Designing an antibody Fv against a Bowman-Birk trypsin inhibitor

The target is the Bowman-Birk type major trypsin inhibitor of Setaria italica: SGERPWKCCDLQTCTKSIPAFCRCRDLLEQCSDACKECGKVRDSDPPRYICQDVYRGIPAPMCHEHQ

The starting Fv has a heavy chain (HC) and a light chain (LC), each numbered sequentially: VH: QVQLVESGGGVVRPGRSLRLSCAASGFTVRFSEMNWVRQAPGKGLEWVAYIVGSGDIKYYRDSVKGRFTISRDDSKNTLYLQMNSLRTEDTAVYYCARDTDGKYIGRVAFLAMGVWGLGTTVTVSS VL: DIVMTQSPLSLSVTPGEPASISCRSSQSLVLYYGLNALDWYLQKPGHSPQLLIYLASYRASGVPDRFSGSGSGTEYTLKISRVEAEDVGVYYCMQGLSDNITFGQGTKLEIK

Here is the predicted structure of the unmutated complex.
């Protein structure tokens, strides 16, 4: 298993499998160093990024406890 | 508007090959989990193959492993199923399906096949 | 492989009456957070399948509230509180917990 590209994620989508395959759709000021495929959001100003990696494992915790 | 349109079906003899295409609009195939599901005449649904959108993680039902390959072309936003060494039991309508997220449950949305194409028919007969 | 077994395989229902379809899995479908990795699909005659229920009990967008799902572990039920003519078709349960996704055999619902 590799290092998770996000420490936490608020907008996480996962397959219904164990282990899961998960993506994080959070808009970021910058991707973490563990992120292999960092995509800039088109036409974002200030620039925003999404880490486009797929992580296999236990889904990440929320960054924020409640909406 | 999210759509999936399959093509490439036809009538072929056993042992031959076909490539099915699934053209996607309204979303990016590269960042989606995609499926092929088939249905033999008068029979139920049967999952065939699955691709996780980071490129190279692929799963197949046992009966097609080594014969079928799921793939995508990101520049054309198209999913493919390459079907080699076709057998009569591969005769079916083939659907492509996109996993879509439902409601967030504890900040996770779990995926289910929420968008389906119209299907393309493959007939394998002598 | 996780085997998905539906019962009944066919049912005939008077319009306005309830219907119930069960699905059993050969292994537990319990997922993270105590959720259940079981989906229900409807295929109307001449149409592609459509998602009805995901995670055992959540209705997909646009699905009427007369459809409900329940169950956990290895036993799941789809209920229709009052069957309408548009509900005719074949209902399939499906699990995605394993790498080898499997469907039940299908339950054909007809109007009596």
């Amino acid at each position: 298993s590799g290092e998770r590209p996000w420490k936490c994620c608020d907008l996480q989508t996962c397959t219904k499998s164990i282990p899961a395959f998960c993506r994080c759709r959070d808009l970021l000021e910058q991707c973490s160093d563990a992120c292999k495929e960092c995509g800039k959001v088109r036409d974002s100003d200030p620039p925003r990024y999404i880490c486009q990696d797929v992580y296999r494992g236990i889904p990440a915790p929320m960054c924020h406890e409640h909406q | 508007q999210v759509q999936l349109v399959e093509s490439g079906g036809g009538v072929v003899r056993p042992g031959r090959s076909l490539r099915l295409s699934c053209a996607a609009s309204g979303f990016t195939v590269r960042f989606s989990e995609m499926n092929w599901v088939r249905q033999a005449p008068g029979k139920g649904l049967e999952w065939v193959a699955y691709i996780v959108g980071s490129g190279d993680i692929k799963y197949y039902r046992d009966s097609v492993k080594g014969r079928f390959t799921i793939s995508r072309d990101d520049s054309k936003n198209t999913l493919y199923l390459q079907m080699n060494s076709l057998r009569t039991e591969d005769t079916a309508v083939y659907y492509c399906a996109r996993d879509t997220d439902g409601k967030y449950i504890g900040r996770v949305a779990f995926l289910a096949m929420g968008v389906w194409g119209l299907g393309t028919t493959v007939t394998v007969s002598s | 492989d996780i085997v998905m077994t539906q019962s009944p395989l066919s049912l005939s229902v008077t319009p306005g009456e309830p219907a119930s379809i069960s699905c059993r899995s050969s292994q537990s479908l319990v997922l993270y957070y105590g959720l259940n990795a079981l989906d229900w699909y409807l295929q109307k005659p001449g149409h592609s399948p459509q998602l009805l229920i995901y995670l055992a009990s959540y209705r997909a967008s646009g699905v009427p509230d007369r459809f409900s799902g329940s169950g956990s572990g290895t036993e799941y039920t789809l209920k229709i509180s009052r069957v309408e003519a548009e509900d005719v078709g074949v209902y399939y349960c499906m699990q995605g917990l394993s790498d080898n996704i499997t469907f039940g055999q299908g339950t054909k619902l007809e109007i009596k």

Every structure and outcome here comes from a computer prediction, and nothing has been measured in a lab.

The first mutant carries HC Y50T, replacing a tyrosine that only grazes target T15. Does that large ring matter? The mutant scores about level with the start, which stays in place. The threonine makes no lasting contact with the target, so the ring probably contributes little here.

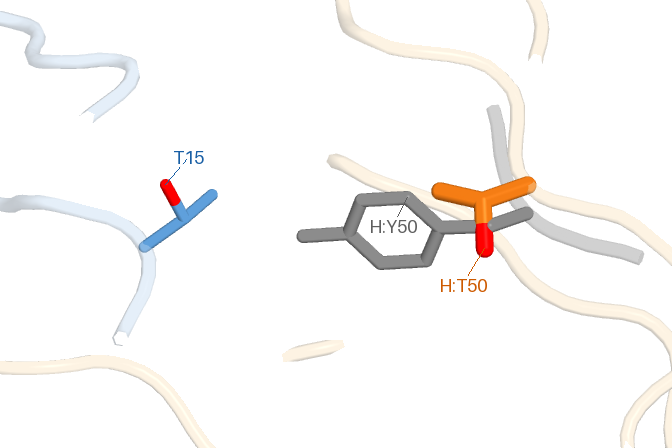
HC Y50T beside target T15, with the old side chain in gray, the new one in orange and the target in blue. These views use one predicted model apiece and draw its polar contacts as dashes; the description keeps to bonds found in a majority of the models.

HC V52 rests against target F21 and V54, HC V108 lies along target Q12 and C14, and LC S98 has no regular partner. What do HC V52I, HC V108T and LC S98D do together? Predicted affinity increases, making this the best design so far. The isoleucine keeps only F21, and the aspartate remains unengaged. The threonine, shaped like valine but bearing a hydroxyl, retains both contacts and adds a hydrogen bond to target Q12. That bond may help, as may new ones from HC Y59 to target R56 and from HC R107 to the target H64 backbone, but no single change can take the credit.

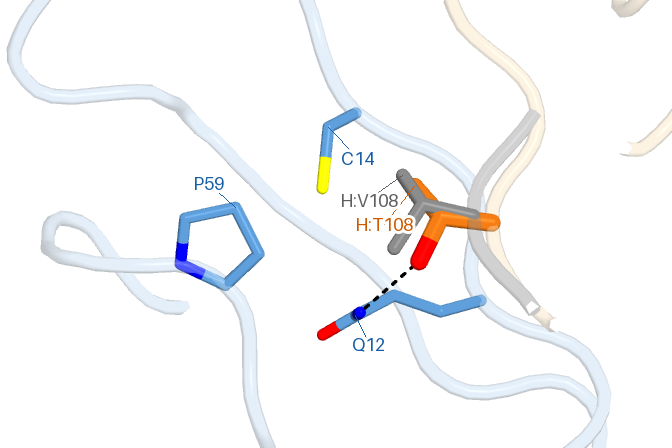
HC V108T with target Q12, C14 and P59.

Now take HC R30H, HC R107W and LC L97F. HC R30 forms a salt bridge with target E37, HC R107 forms one with target D10 while contacting Q12, M62 and H64, and LC L97 holds target I18. Can rings do these jobs? The mutant probably scores below the best design so far and is set aside. The histidine hydrogen-bonds to target E37, the tryptophan lies against D10, P61 and M62, and the phenylalanine keeps I18. Both salt bridges disappear, along with some neighboring LC packing, though which loss matters is unclear.

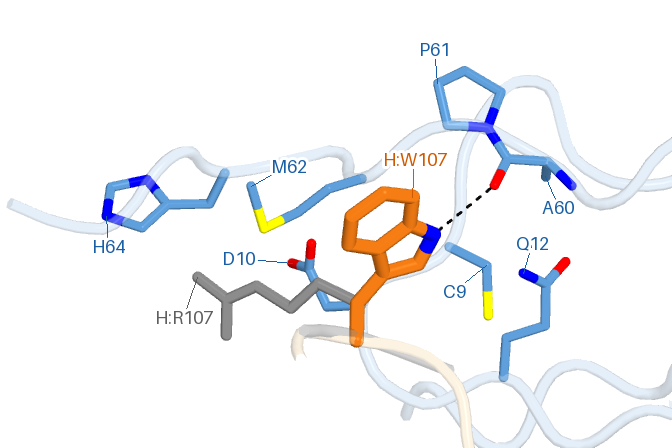
HC R107W among target D10, Q12, A60, P61, M62 and H64.

HC A112 brushes target K16, LC V30 brushes target I18, and LC Y32 nestles among target I18, A20, I58 and P59, hydrogen-bonding to the A20 backbone. How does a mutant with HC A112W, LC V30F and LC Y32I fare? It is strongly disfavored by the calculation and is dropped. The model cannot place it reliably on the target, so there are no new contacts to read. Losing the tyrosine and crowding the interface with bulky rings are both plausible causes.

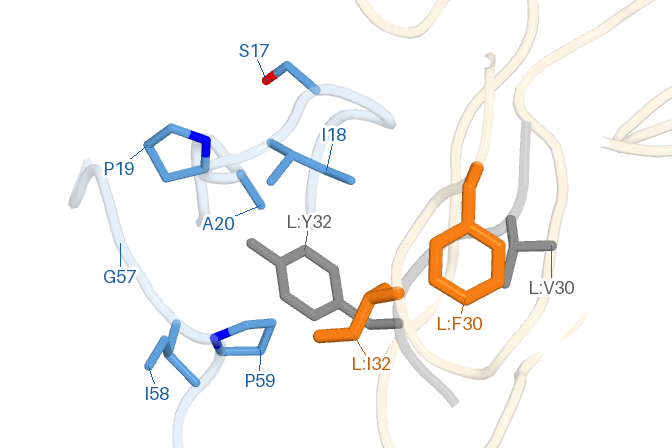
LC Y32I and LC V30F near target I18, A20, I58 and P59.

LC D99 forms a salt bridge with target R56. What happens when LC D99H alone removes the negative charge? The mutant is predicted to bind more tightly and becomes the best design so far. The histidine settles against target S17, P19 and F21, with hydrogen bonds to S17 and the P19 backbone. Reaching this loop, which the shorter aspartate does not do, seems to outweigh the lost salt bridge.

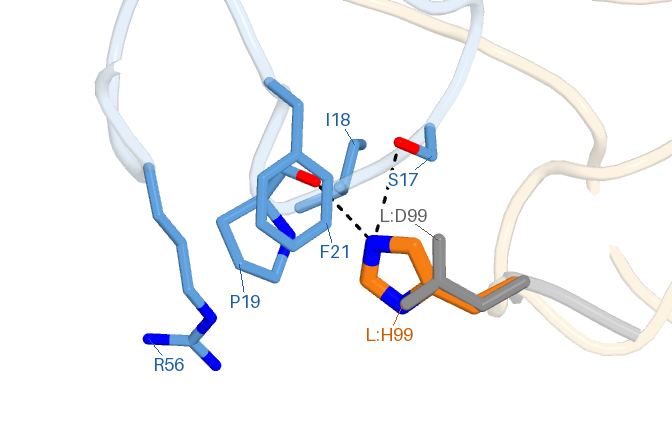
LC D99H with target S17, P19, F21 and R56.

Consider HC F31Y, HC A109I and LC L97N. HC F31 contacts target R23 and Q52, HC A109 pairs its backbone with target Q12 and C14, and LC L97 leans on target S17 and I18. Which way does the prediction move? Predicted affinity decreases sharply, and the changes are discarded. The backbone bonds survive, the tyrosine adds a hydrogen bond to target E37, and the isoleucine meets T13. However, the asparagine loses the leucine's packing, and HC contacts with target L11, T13 and T15 vanish elsewhere. Lost nonpolar contact or crowding beside the paired backbones could be responsible.

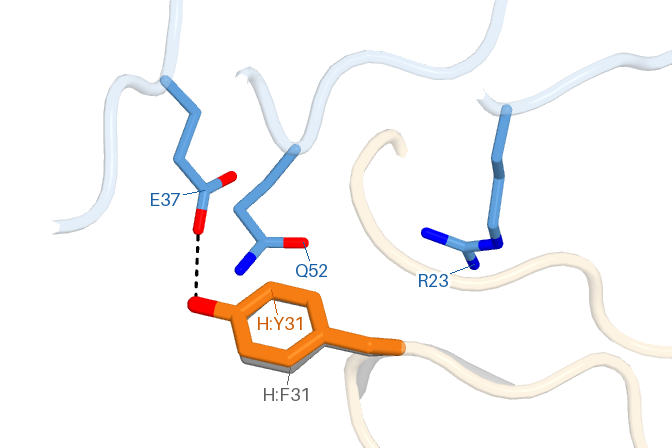
HC F31Y with target R23, E37 and Q52.

HC I52 touches target F21, HC D101 touches target T13, and HC G106 has no consistent contact. What follows from HC I52L, HC D101E and HC G106R? This mutant scores above the best design so far and takes its place. The leucine and glutamate keep the same partners, and the arginine just skims target M62. Elsewhere, LC A37 gains target K16 while HC L111 loses target T15. These small shifts do not explain the gain.

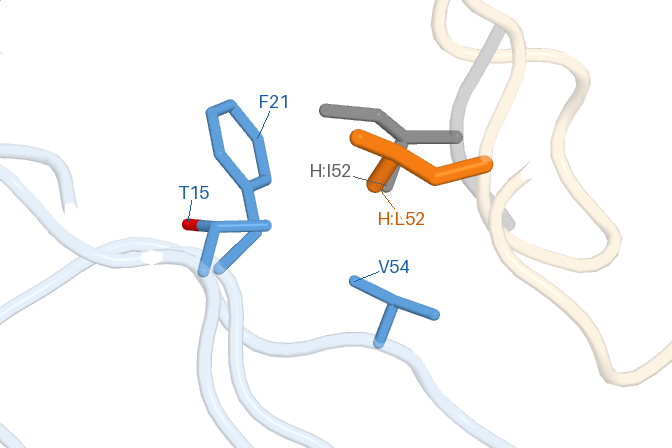
HC I52L with target T15, F21 and V54.

LC L31 lies against target K16 and S17. With a lysine so close, does LC D31's negative charge suit the site in the mutant LC L31D? Binding is predicted to be weaker, so the leucine stays. The aspartate makes only glancing contact with target K16 and I18 and forms no salt bridge. The lysine already pairs with LC D39, and its hydrocarbon stem may prefer a nonpolar neighbor.

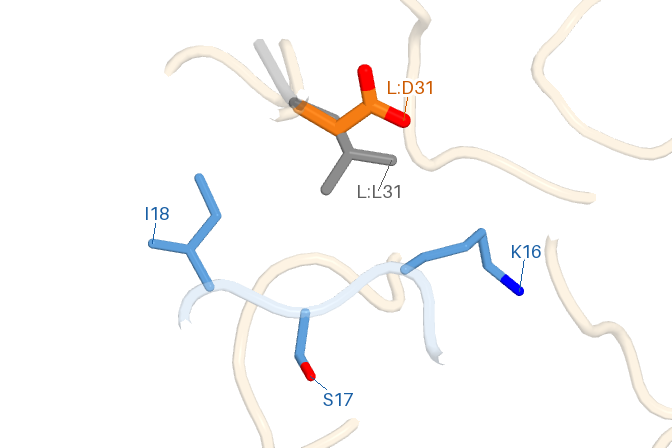
LC L31D beside target K16, S17 and I18.

What about HC S32D, HC G102A and LC H99E together? HC S32 grazes target R23, HC G102 has no regular partner, and LC H99 contacts target S17, P19 and F21. By the model, this mutant is less likely to bind, and it is not kept. Neither new HC side chain gains a partner, the glutamate leaves the loop and scarcely reaches target R56, and HC R107 loses its salt bridge to target D10. Any of the changes could be at fault.

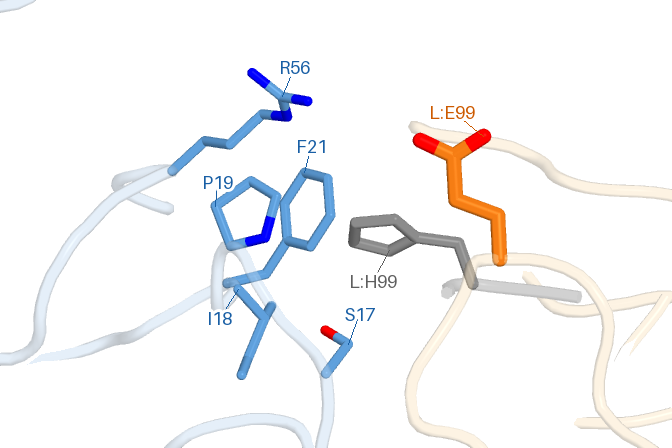
LC H99E in the triple mutant, with target S17, P19, F21 and R56.

And if LC H99E is made alone, replacing the same histidine beside target S17, P19 and F21? Predicted affinity is about unchanged, and the histidine is retained. This time the glutamate touches target F21 and forms a salt bridge with R56, apparently an even trade. The previous loss therefore probably involves the HC changes, alone or combined with this one.

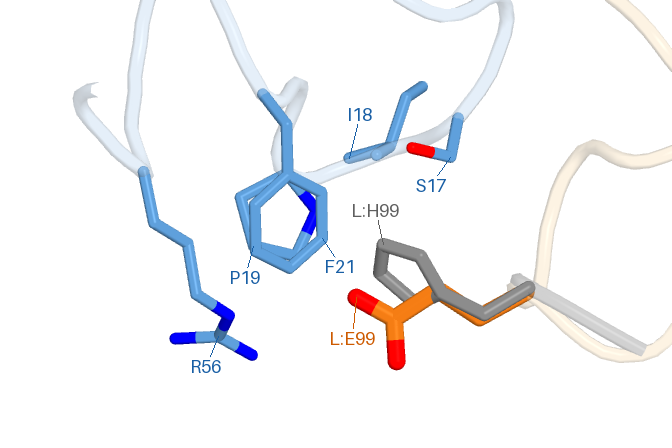
LC H99E alone, with target S17, P19, F21 and R56.

HC L52 touches target F21, HC A109 pairs with the target backbone at Q12 and C14, and HC L111 presses on target C14 while its backbone bonds to C14 and K16. How do HC L52W, HC A109Y and HC L111N compare? The calculation disfavors them, and they are left behind. The tryptophan spreads from target T13 through T15 to F21 through R23 and V54, and the tyrosine preserves the backbone pairing. The asparagine loses target C14, however, and the salt bridge between HC R30 and target E37 breaks. Broader contact in one place may come at the cost of fit elsewhere.

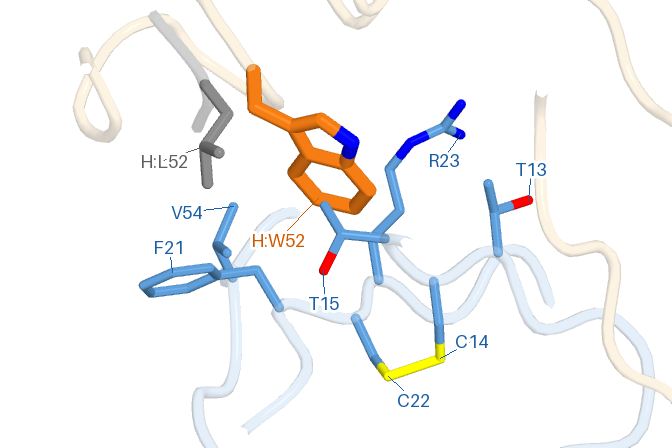
HC L52W among target T13, C14, T15, F21, C22, R23 and V54.

HC Y59 also rests on target F21. Does HC Y59M, exchanging a ring for a flexible chain, make a difference? The two designs score about the same, so the tyrosine remains. Methionine still meets target F21, suggesting that nonpolar contact is enough. LC H99 loses its loop contacts without an evident penalty, which cautions against treating them as essential.

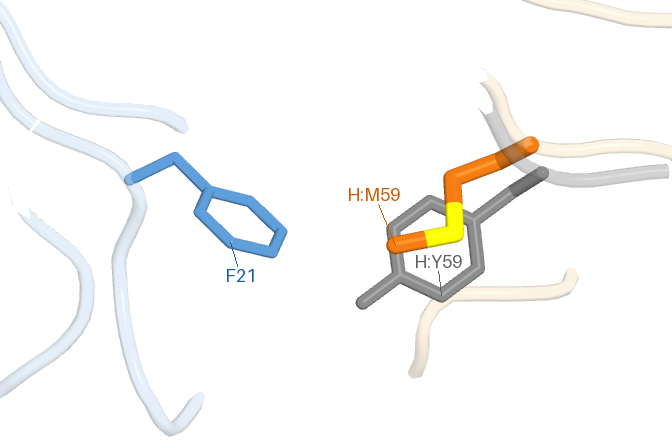
HC Y59M beside target F21.

Now try HC Y104P, HC R107G and HC A112Q. HC Y104 touches target L11, HC R107 engages target D10, Q12, M62, H64 and Q67, and HC A112 skims target K16. What is the net effect? Predicted binding hardly moves, and the best design so far stands. The proline loses contact, the glycine keeps only the backbone pairing with target Q12, and the glutamine hydrogen-bonds to K16. Either the lost side chains matter less than their contacts suggest, or the new bond compensates.

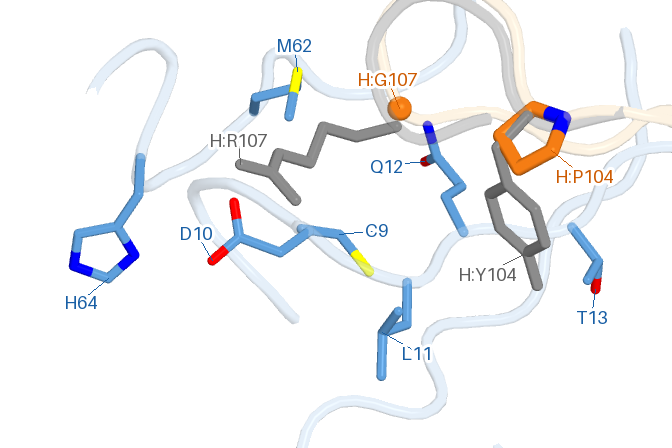
HC R107G and HC Y104P near target D10, L11, Q12, M62 and H64.

HC R106 makes only slight contact with target M62. What does an aromatic ring do there, in HC R106F? The calculation has no clear preference, so the arginine stays. Phenylalanine sits more fully against the methionine, a chemically reasonable match, but this contact seems to add little.

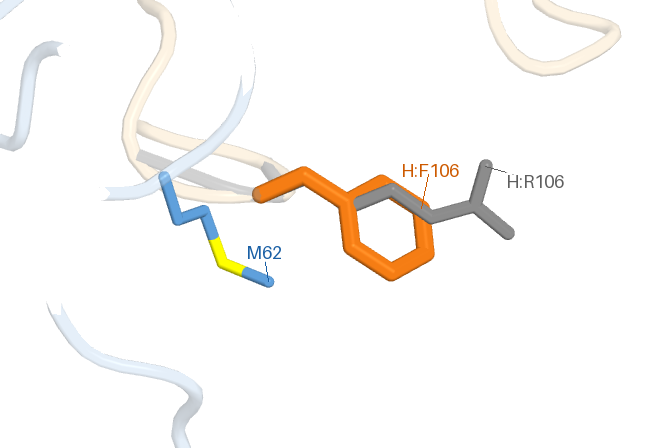
HC R106F beside target M62.

The best design overall carries HC V52L, HC D101E, HC G106R, HC V108T, LC S98D and LC D99H. It scores far above the start, and its interface is predicted with confidence.

Its sequence is: VH: QVQLVESGGGVVRPGRSLRLSCAASGFTVRFSEMNWVRQAPGKGLEWVAYILGSGDIKYYRDSVKGRFTISRDDSKNTLYLQMNSLRTEDTAVYYCARDTEGKYIRRTAFLAMGVWGLGTTVTVSS VL: DIVMTQSPLSLSVTPGEPASISCRSSQSLVLYYGLNALDWYLQKPGHSPQLLIYLASYRASGVPDRFSGSGSGTEYTLKISRVEAEDVGVYYCMQGLDHNITFGQGTKLEIK

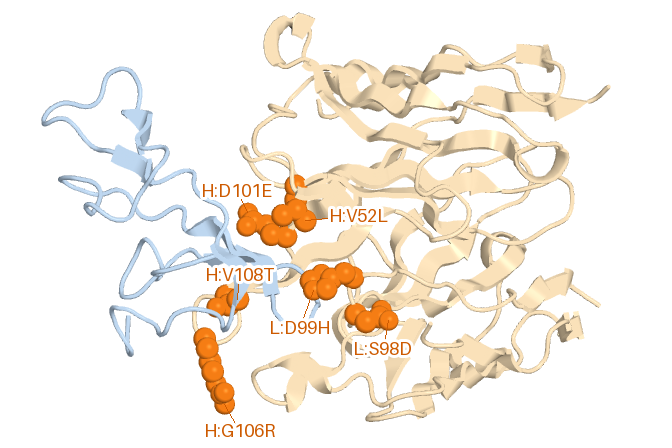
The whole final complex, with the target in pale blue, the binder in pale orange and the side chains that differ from the start as orange spheres.

So what does this target want from a binder? The predictions favor an HC loop, from 107 to 111, whose backbone bonds to target Q12, C14 and K16. The best design has threonine at HC 108, a small alanine at HC 109 and nonpolar side chains at HC 110 and 111. Target K16 is met by the negative charge of LC D39 and by nonpolar neighbors, with leucine favored over aspartate at LC 31. LC Y32 and LC L97 cover target I18, and hydrophobic side chains at HC 52, 57 and 59 surround target F21. At LC 99, histidine is favored over aspartate, and glutamate does about as well as histidine. HC R30 and HC E33 supply complementary charges for target E37 and R23.

The predictions argue against an aspartate at LC 31. More tentatively, since these changes come in groups, they disfavor asparagine at LC 97 or HC 111, replacing LC Y32, and adding bulk at HC 109 or large rings at HC 52, HC 112 and LC 30. Extra contacts alone do not reliably raise predicted affinity, so the safer course is to preserve the backbone pairing and the nonpolar packing around it.